The target is a DUF2508 family protein.

Target sequence: MESLKQHLTKEGEEILEVIEEIKLKLEDARKKFDQATDDTLIDCYIYEMNALYKKYEYFLKMAKEIGLIAMGYEKIS

Starting nanobody, numbered sequentially along the chain: EVQLVESGGGVVQPGGSLRLSCVASRIDVSSDLIAWYRQTPGNQRDWLATILVGNMKMYADSVKGRFTVSRDNAKNTVYLQMNSLRPEDTALYYCRDKDRGYWGQGTLVTVSS

Computed backbone of the complex, before any changes:
């Protein structure tokens, strides 16, 4: 019981860390986009940022699912 | 069979405003990467603005602060609000589904006194 709660909480924390890493990558890609003047390079950063936003949405969904499961297990019977 | 139909172009004085519409069919504008471009005769199409998944918006430097891209999912439409228009904004304006490679037919904007 206790190890399952620790494992589920740990996975939730790891997912949130990935979400934060994605935010930092988005900020970096945005800065590089702002400096780009070549059309092909601009296009690359647009696709990169869109992919990062899709990935962000996926991990947000996972964080909610893990959090809901963890809260259920934290309930005292 | 994807169709993108631009509208809202016209003739406007410098400093004026126009709102362009891009009505999509057989795709969902909330899930696809939709972008605005413009083209003058003899030149390549220039990227102007993109609305990304999650409503993130990106703009070319030439239009930052003057143009705003937006989306209405209920109408399956992407808009380009163009303010403080200048003669150099005169062009044929296109929307594009970048995921599928489709272009609209374009709508002409002329900024002239």
């Amino acid at each position: 019981m206790e190890s399952l709660k620790q494992h589920l909480t740990k996975e939730g924390e790891e997912i949130l860390e990935v979400i934060e890493e994605i935010k930092l990558k988005l900020e970096d890609a945005r800065k590089k986009f702002d400096q780009a003047t070549d059309d092909t390079l601009i296009d690359c950063y647009i696709y990169e940022m869109n992919a990062l936003y899709k990935k962000y949405e996926y991990f947000l969904k996972m964080a909610k699912e893990i959090g809901l499961i963890a809260m259920g297990y934290e309930k005292i019977s | 069979e994807v169709q993108l139909v631009e509208s809202g172009g016209g003739v406007v004085q410098p400093g004026g405003s126009l709102r362009l519409s891009c009505v999509a069919s057989r795709i969902d504008v909330s899930s696809d990467l939709i972008a605005w471009y413009r083209q003058t005769p003899g030149n390549q199409r220039d990227w102007l603005a993109t609305i990304l998944v999650g409503n993130m918006k990106m703009y070319a430097d030439s239009v930052k602060g003057r143009f705003t891209v937006s989306r209405d999912n209920a109408k399956n439409t992407v808009y380009l609000q163009m303010n403080s228009l200048r003669p150099e904004d005169t062009a044929l304006y296109y929307c594009r589904d970048k995921d599928r490679g489709y272009w609209g037919q374009g709508t002409l904007v002329t900024v002239s006194s």

The structures and outcomes below are computed predictions, and none is a laboratory measurement.

## Mutant 1

The binder receives L33→I, L52→S and K98→N. L33 in CDR1 rests on target I46, Y47 and N50, and L52 in CDR2 on target M49, N50 and Y53. K98 in CDR3 forms a salt bridge with target D43 and a backbone hydrogen bond with target Y47.

The mutant scores below the starting sequence, which remains the working design. No reliable pose emerges, possibly because serine gives up nonpolar surface and asparagine cannot form the salt bridge.

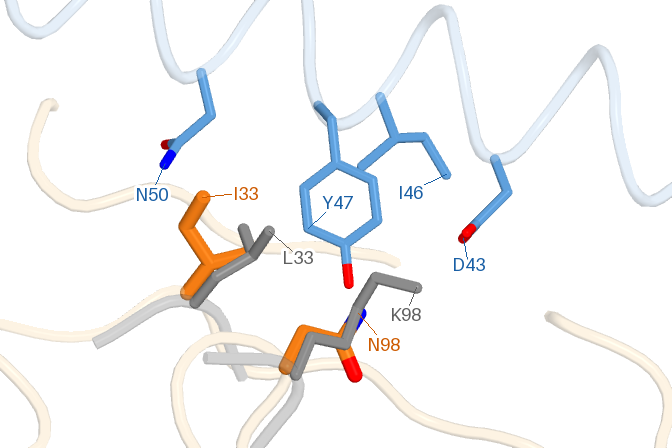
L33→I and K98→N overlaid on the earlier pose near target D43, I46, Y47 and N50, with old side chains gray, new ones orange and target residues blue. Dashes in these pictures mark polar contacts in a single prediction; the description keeps to bonds found in a majority of the models.

## Mutant 2

M56→A, M58→G and Y59→R all fall in CDR2. M56 lies against target Y53, M58 covers target F33, I46 and M49, and Y59 grazes F33.

The calculation disfavors this mutant, and its placement is uncertain. Truncating both methionines probably strips too much cover from a hydrophobic patch.

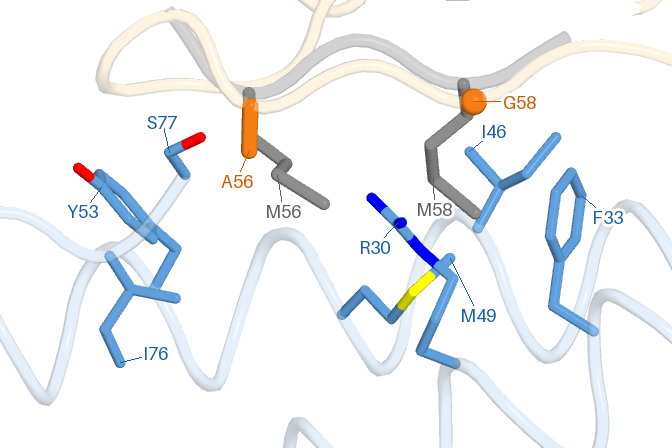
M58→G and M56→A beside target F33, I46, M49 and Y53.

## Mutant 3

V29→I alters a CDR1 residue with no persistent target contact, and M56→I alters the neighbor of target Y53.

Predicted affinity increases greatly, and this becomes the working design. Binder I29 stays off the interface, I56 keeps the tyrosine contact, and an unfavorable approach of framework D46 to target D39 disappears. The stiffer, β-branched isoleucine may sit better against the ring, though the two mutations are not separated.

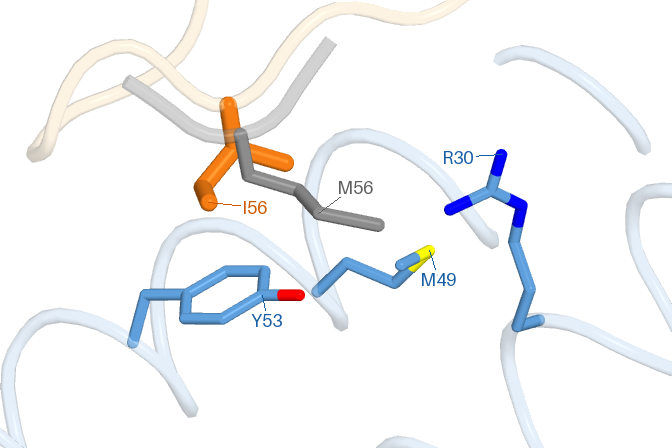
M56→I beside target R30, M49 and Y53.

## Mutant 4

L33→Y and L52→F make two binder leucines aromatic. L33 now touches target Y47 and N50, while L52 meets target M49, N50 and Y53.

The mutant scores far below the working design and has no dependable pose. The rings may be too bulky together, since both leucines adjoin target N50.

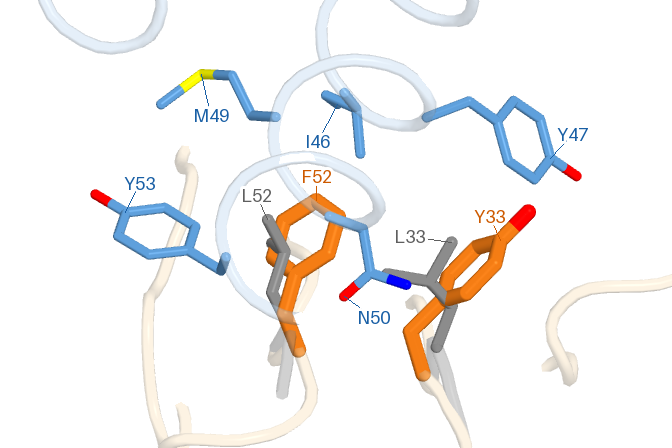
L52→F and L33→Y overlaid on the earlier pose near target I46, Y47, M49, N50 and Y53.

## Mutant 5

L52→F is combined with G54→F and K98→Y. Binder L52 contacts target M49, N50 and Y53, G54 skims target E57, and K98 engages target D43 and Y47.

The modelled interface deteriorates, and the mutations are dropped. F52 keeps the leucine's partners, F54 reaches target Y56 and E57, and Y98 hydrogen-bonds to D43. Binder R96 and D99 gain salt bridges to target D43 and K54. However, binder L33 loses target Y47, T50 loses target I46, and V53 loses its backbone hydrogen bond to target N50. The new contacts seem not to compensate for a loosened center.

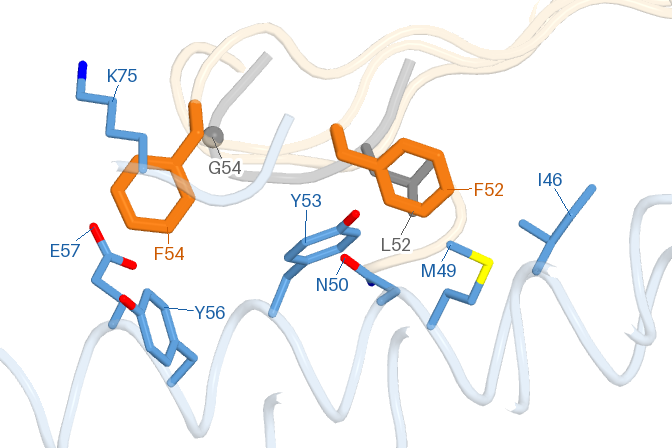
L52→F and G54→F beside target M49, N50, Y53, Y56 and E57.

## Mutant 6

L33→Q replaces the leucine next to target Y47 and N50. M58→I replaces the methionine spanning target R30, F33, I46 and M49.

Predicted affinity decreases sharply, and no clear binding mode is found. Glutamine may be too polar for its site, or isoleucine may lack methionine's flexible reach.

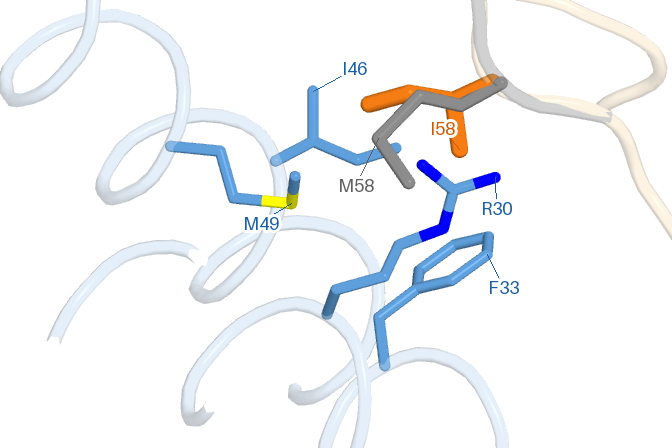
M58→I overlaid on the earlier pose near target R30, F33, I46 and M49.

## Mutant 7

S31→N changes a CDR1 residue at the fringe of target K54, and I56→M restores the original side chain against target Y53.

This pair is strongly disfavored, with no settled pose. Because binder I29 is still present, the result suggests that position 56 mattered in mutant 3, although N31 could also contribute.

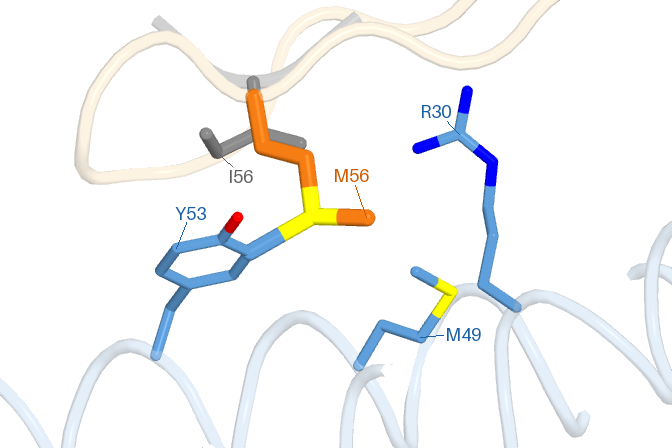
I56→M beside target R30, M49 and Y53.

## Mutant 8

The mutations are L33→I, L52→F and K98→Y. The binder leucines flank target N50, and K98 pairs with target D43 while leaning on target Y47.

The modelled interface deteriorates severely, leaving the orientation unresolved. F52 and Y98 were compatible with a defined pose in mutant 5, so branching at position 33 may be poorly tolerated, though this mutant also lacks F54.

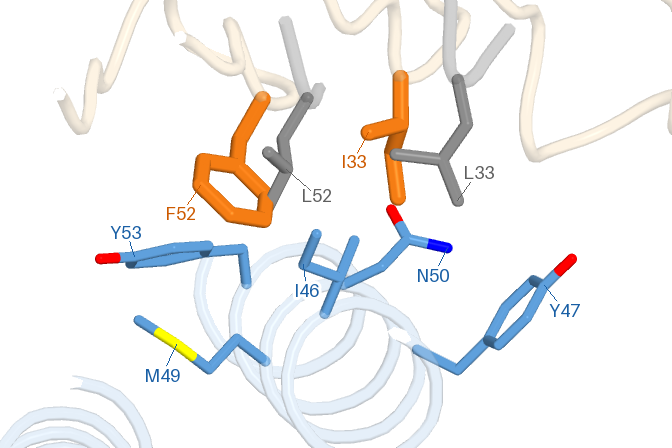
L52→F and L33→I beside target I46, Y47, M49, N50 and Y53.

## Mutant 9

L33→F and I56→F place rings where aliphatic binder residues meet target Y47 and N50, and target Y53, respectively.

The result falls far below the working design, without a trustworthy pose. Both sites stay hydrophobic, so size or shape is the likelier problem.

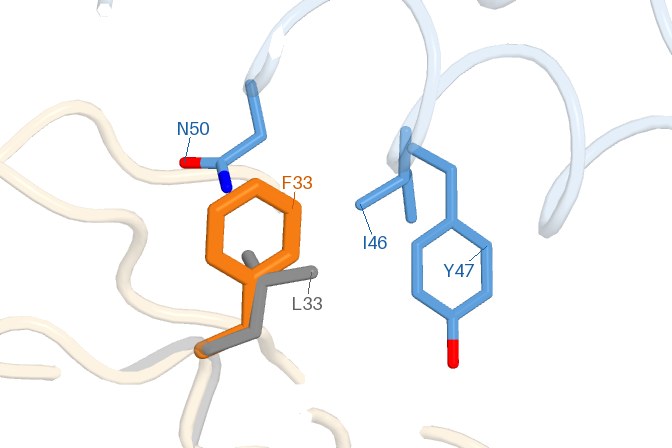
L33→F overlaid on the earlier pose near target I46, Y47 and N50.

## Mutant 10

K57→P and Y59→H change CDR2 residues that only brush target R30 and F33, respectively.

The calculation favors the mutant, which becomes the working design. P57 has no stable target contact and H59 remains marginal, so contacts do not explain the gain. Proline may stiffen the backbone between binder I56 and M58, or removing lysine may ease repulsion from target R30.

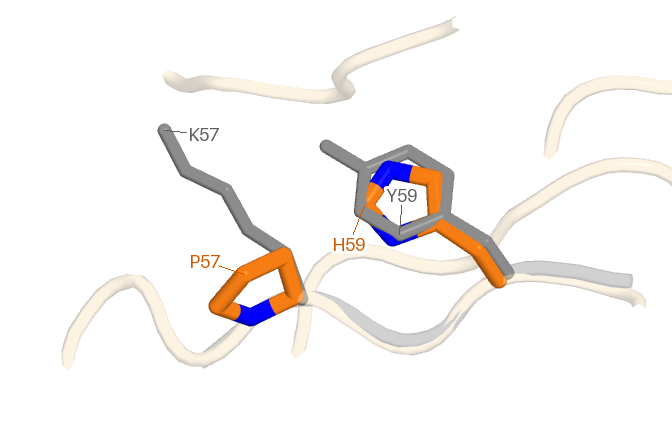
Y59→H and K57→P, with no target residue near enough to be drawn.

## Mutant 11

S31→N is paired with I56→V. Binder S31 lightly touches target K54, and I56 sits against target Y53.

Predicted affinity is essentially unchanged, and the working design is retained. Both replacements keep their predecessors' contacts. N31 thus appears tolerable, which points to methionine as the liability in mutant 7 and suggests that position 56 suits a compact, β-branched residue.

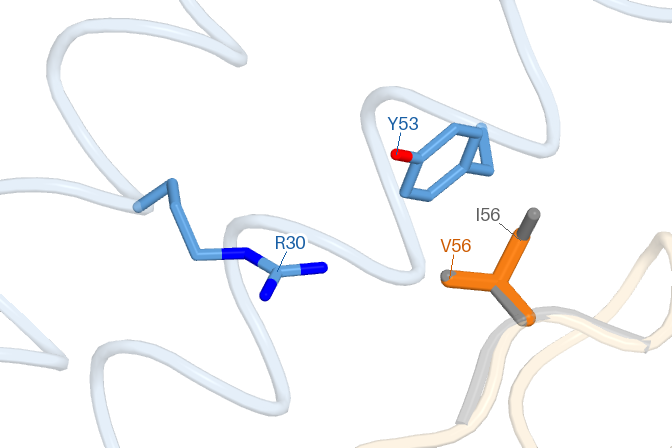
I56→V beside target R30 and Y53.

## Mutant 12

This mutant carries I34→M, G54→L and H59→Y. Binder I34 has no lasting target contact, G54 just reaches target E57, and H59 grazes target F33.

The modelled interface improves, and all three mutations enter the working design. L54 lies across target Y53, Y56 and E57, and binder L33 regains target I46, while M34 and Y59 add no contacts. Leucine covering aromatic surface that glycine left open is a plausible, though unisolated, cause.

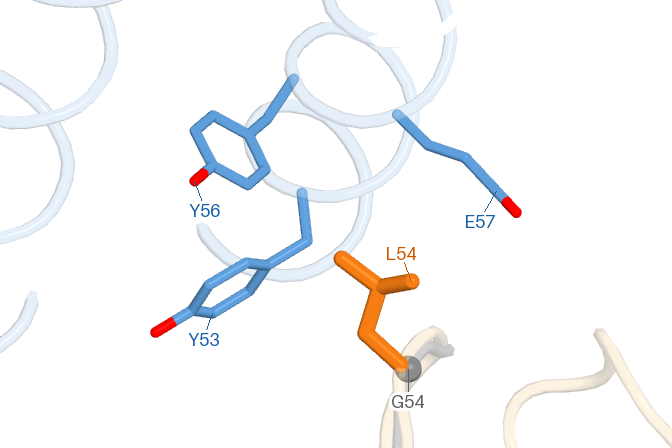
G54→L beside target Y53, Y56 and E57.

## Mutant 13

L33→Y, I56→W and K98→W introduce large aromatics. Binder L33 contacts target I46, Y47 and N50, I56 contacts target Y53, and K98 bridges to target D43.

Predicted affinity drops steeply, and the binder cannot be placed with confidence. Crowding and loss of the charge pair are both possible causes.

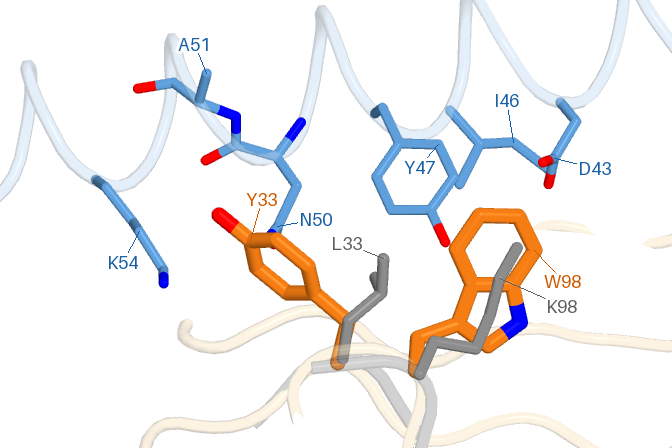
L33→Y and K98→W overlaid on the earlier pose near target D43, I46, Y47 and N50.

## Mutant 14

V53→N accompanies I56→W. Binder V53 hydrogen-bonds through its backbone to target N50 and touches target Y53 and K54, while I56 adjoins the same tyrosine.

The calculation strongly disfavors the pair and yields no firm pose. Asparagine could in principle keep the backbone bond, so lost nonpolar contact or tryptophan's bulk seems more likely responsible.

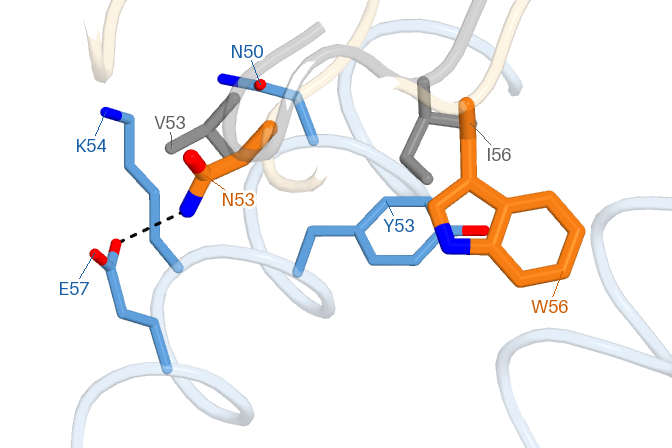
V53→N and I56→W beside target N50, Y53, K54 and E57.

## Mutant 15

L33→V shortens the side chain facing target I46, Y47 and N50. L54→G removes the one covering target Y53, Y56 and E57.

The mutant scores far below the working design. V33 no longer reaches I46, and G54 loses both tyrosines. New hydrogen bonds, from the G54 backbone to target E57 and from binder D99 to target Y47, apparently cannot replace that hydrophobic contact.

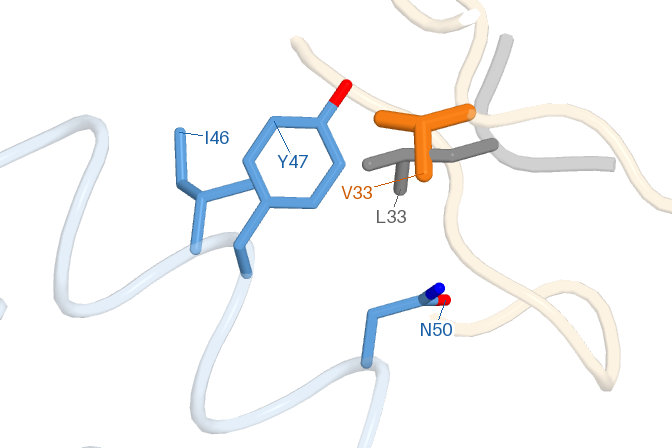
L33→V beside target I46, Y47 and N50.

## Mutant 16

P57→W changes a binder residue at the edge of target R30. K98→M changes the lysine that pairs with target D43 and rests on target Y47.

The modelled interface deteriorates markedly, and no convincing pose remains. Methionine resembles lysine in length but is uncharged, so the missing salt bridge may matter, as may exchanging proline for a bulky ring.

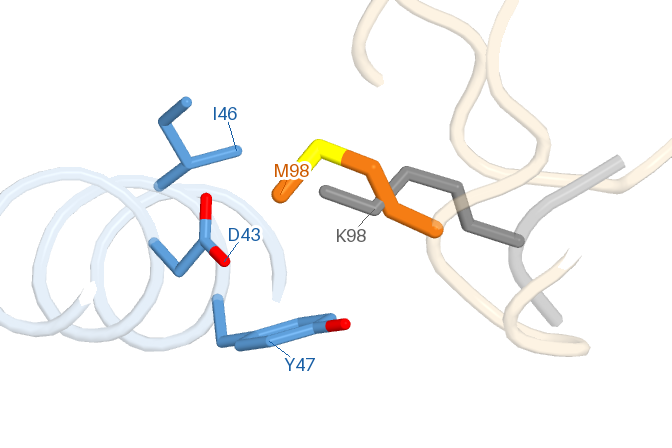
K98→M beside target D43, I46 and Y47.

## Mutant 17

L54→V and I56→W alter two binder residues that share target Y53, with L54 also reaching target Y56 and E57.

Predicted affinity decreases substantially, and the pose is indeterminate. Every W56 mutant so far has fared this way, consistent with limited room, although valine may also be too short at position 54.

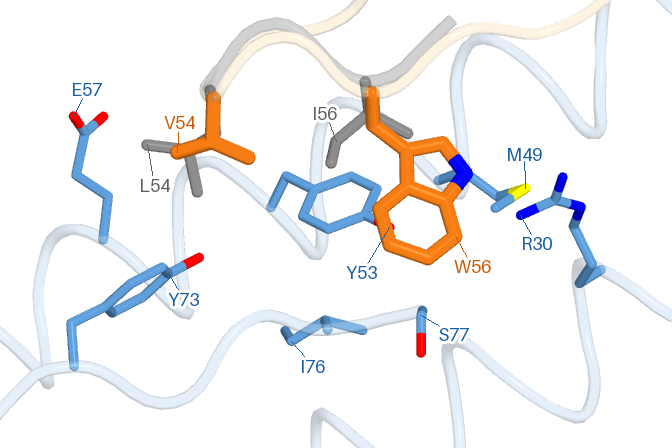
L54→V and I56→W beside target R30, M49, Y53 and E57.

## Mutant 18

L52→I reshapes the residue against target M49, N50 and Y53, and P57→I replaces the proline bordering target R30.

The mutant scores below the working design. I52 keeps the same partners, I57 makes no consistent contact, and binder L33 loses target I46. Altered branching or the loss of proline's rigidity may shift the fit.

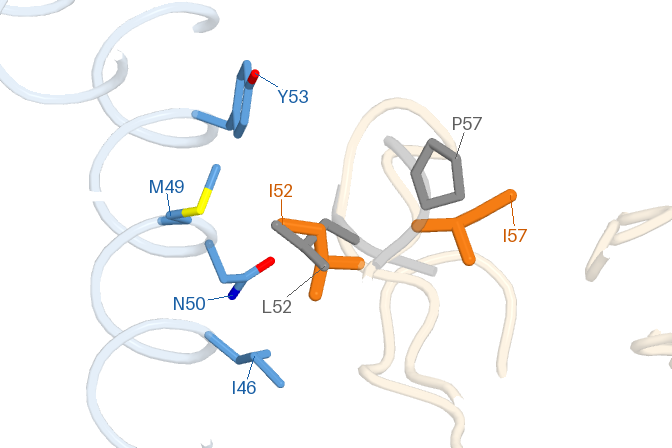
L52→I and P57→I beside target I46, M49, N50 and Y53.

## Mutant 19

L52→M and Y59→I both lie in CDR2, where L52 meets target M49, N50 and Y53, and Y59 skims target F33.

The calculation disfavors the mutant. M52 additionally reaches target I46 and I59 stays peripheral, but binder L54 loses target Y56. The longer methionine may displace the loop.

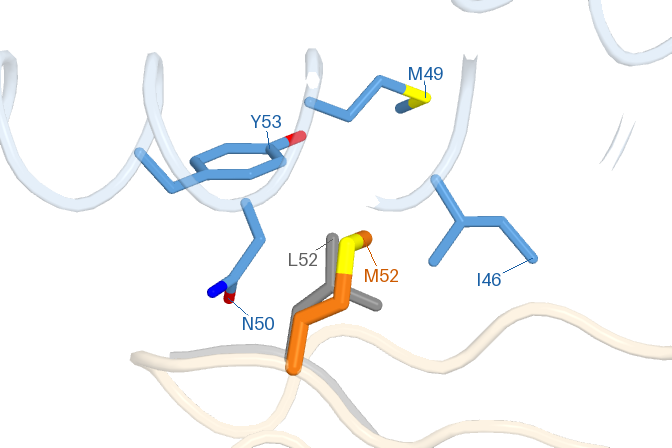
L52→M beside target I46, M49, N50 and Y53.

## Final design and target preferences

Mutant 12 is the best design overall, differing from the start by V29→I, I34→M, G54→L, M56→I and K57→P. It scores far above the starting nanobody, and its predicted interface is moderately confident.

Final sequence: EVQLVESGGGVVQPGGSLRLSCVASRIDISSDLMAWYRQTPGNQRDWLATILVLNIPMYADSVKGRFTVSRDNAKNTVYLQMNSLRPEDTALYYCRDKDRGYWGQGTLVTVSS

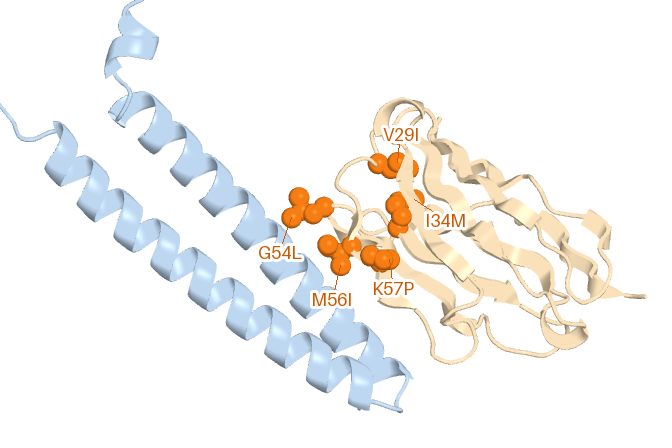
The final complex, with the target pale blue, the binder pale orange and side chains that differ from the start as orange spheres.

The predictions favor covering this helical, largely hydrophobic surface with medium-sized nonpolar side chains. At the center, they favor binder L33 against target I46, Y47 and N50, and L52 against target M49, N50 and Y53. Around target Y53, they favor leucine at binder position 54, isoleucine or valine at 56, and V53, whose backbone bonds to target N50. Binder M58 covers target R30, F33 and M49, and K98 supplies a positive charge for target D43. Proline at binder position 57 appears to help indirectly. Binder W47 and T50 also contact target I46, but neither is varied.

The calculation disfavors mutants with aromatics at binder positions 33, 52 or 56, with truncated hydrophobic side chains, or without the lysine at 98. Added polar contacts do not appear to offset lost packing. Since every mutant combines several changes, these preferences are inferred from recurring patterns.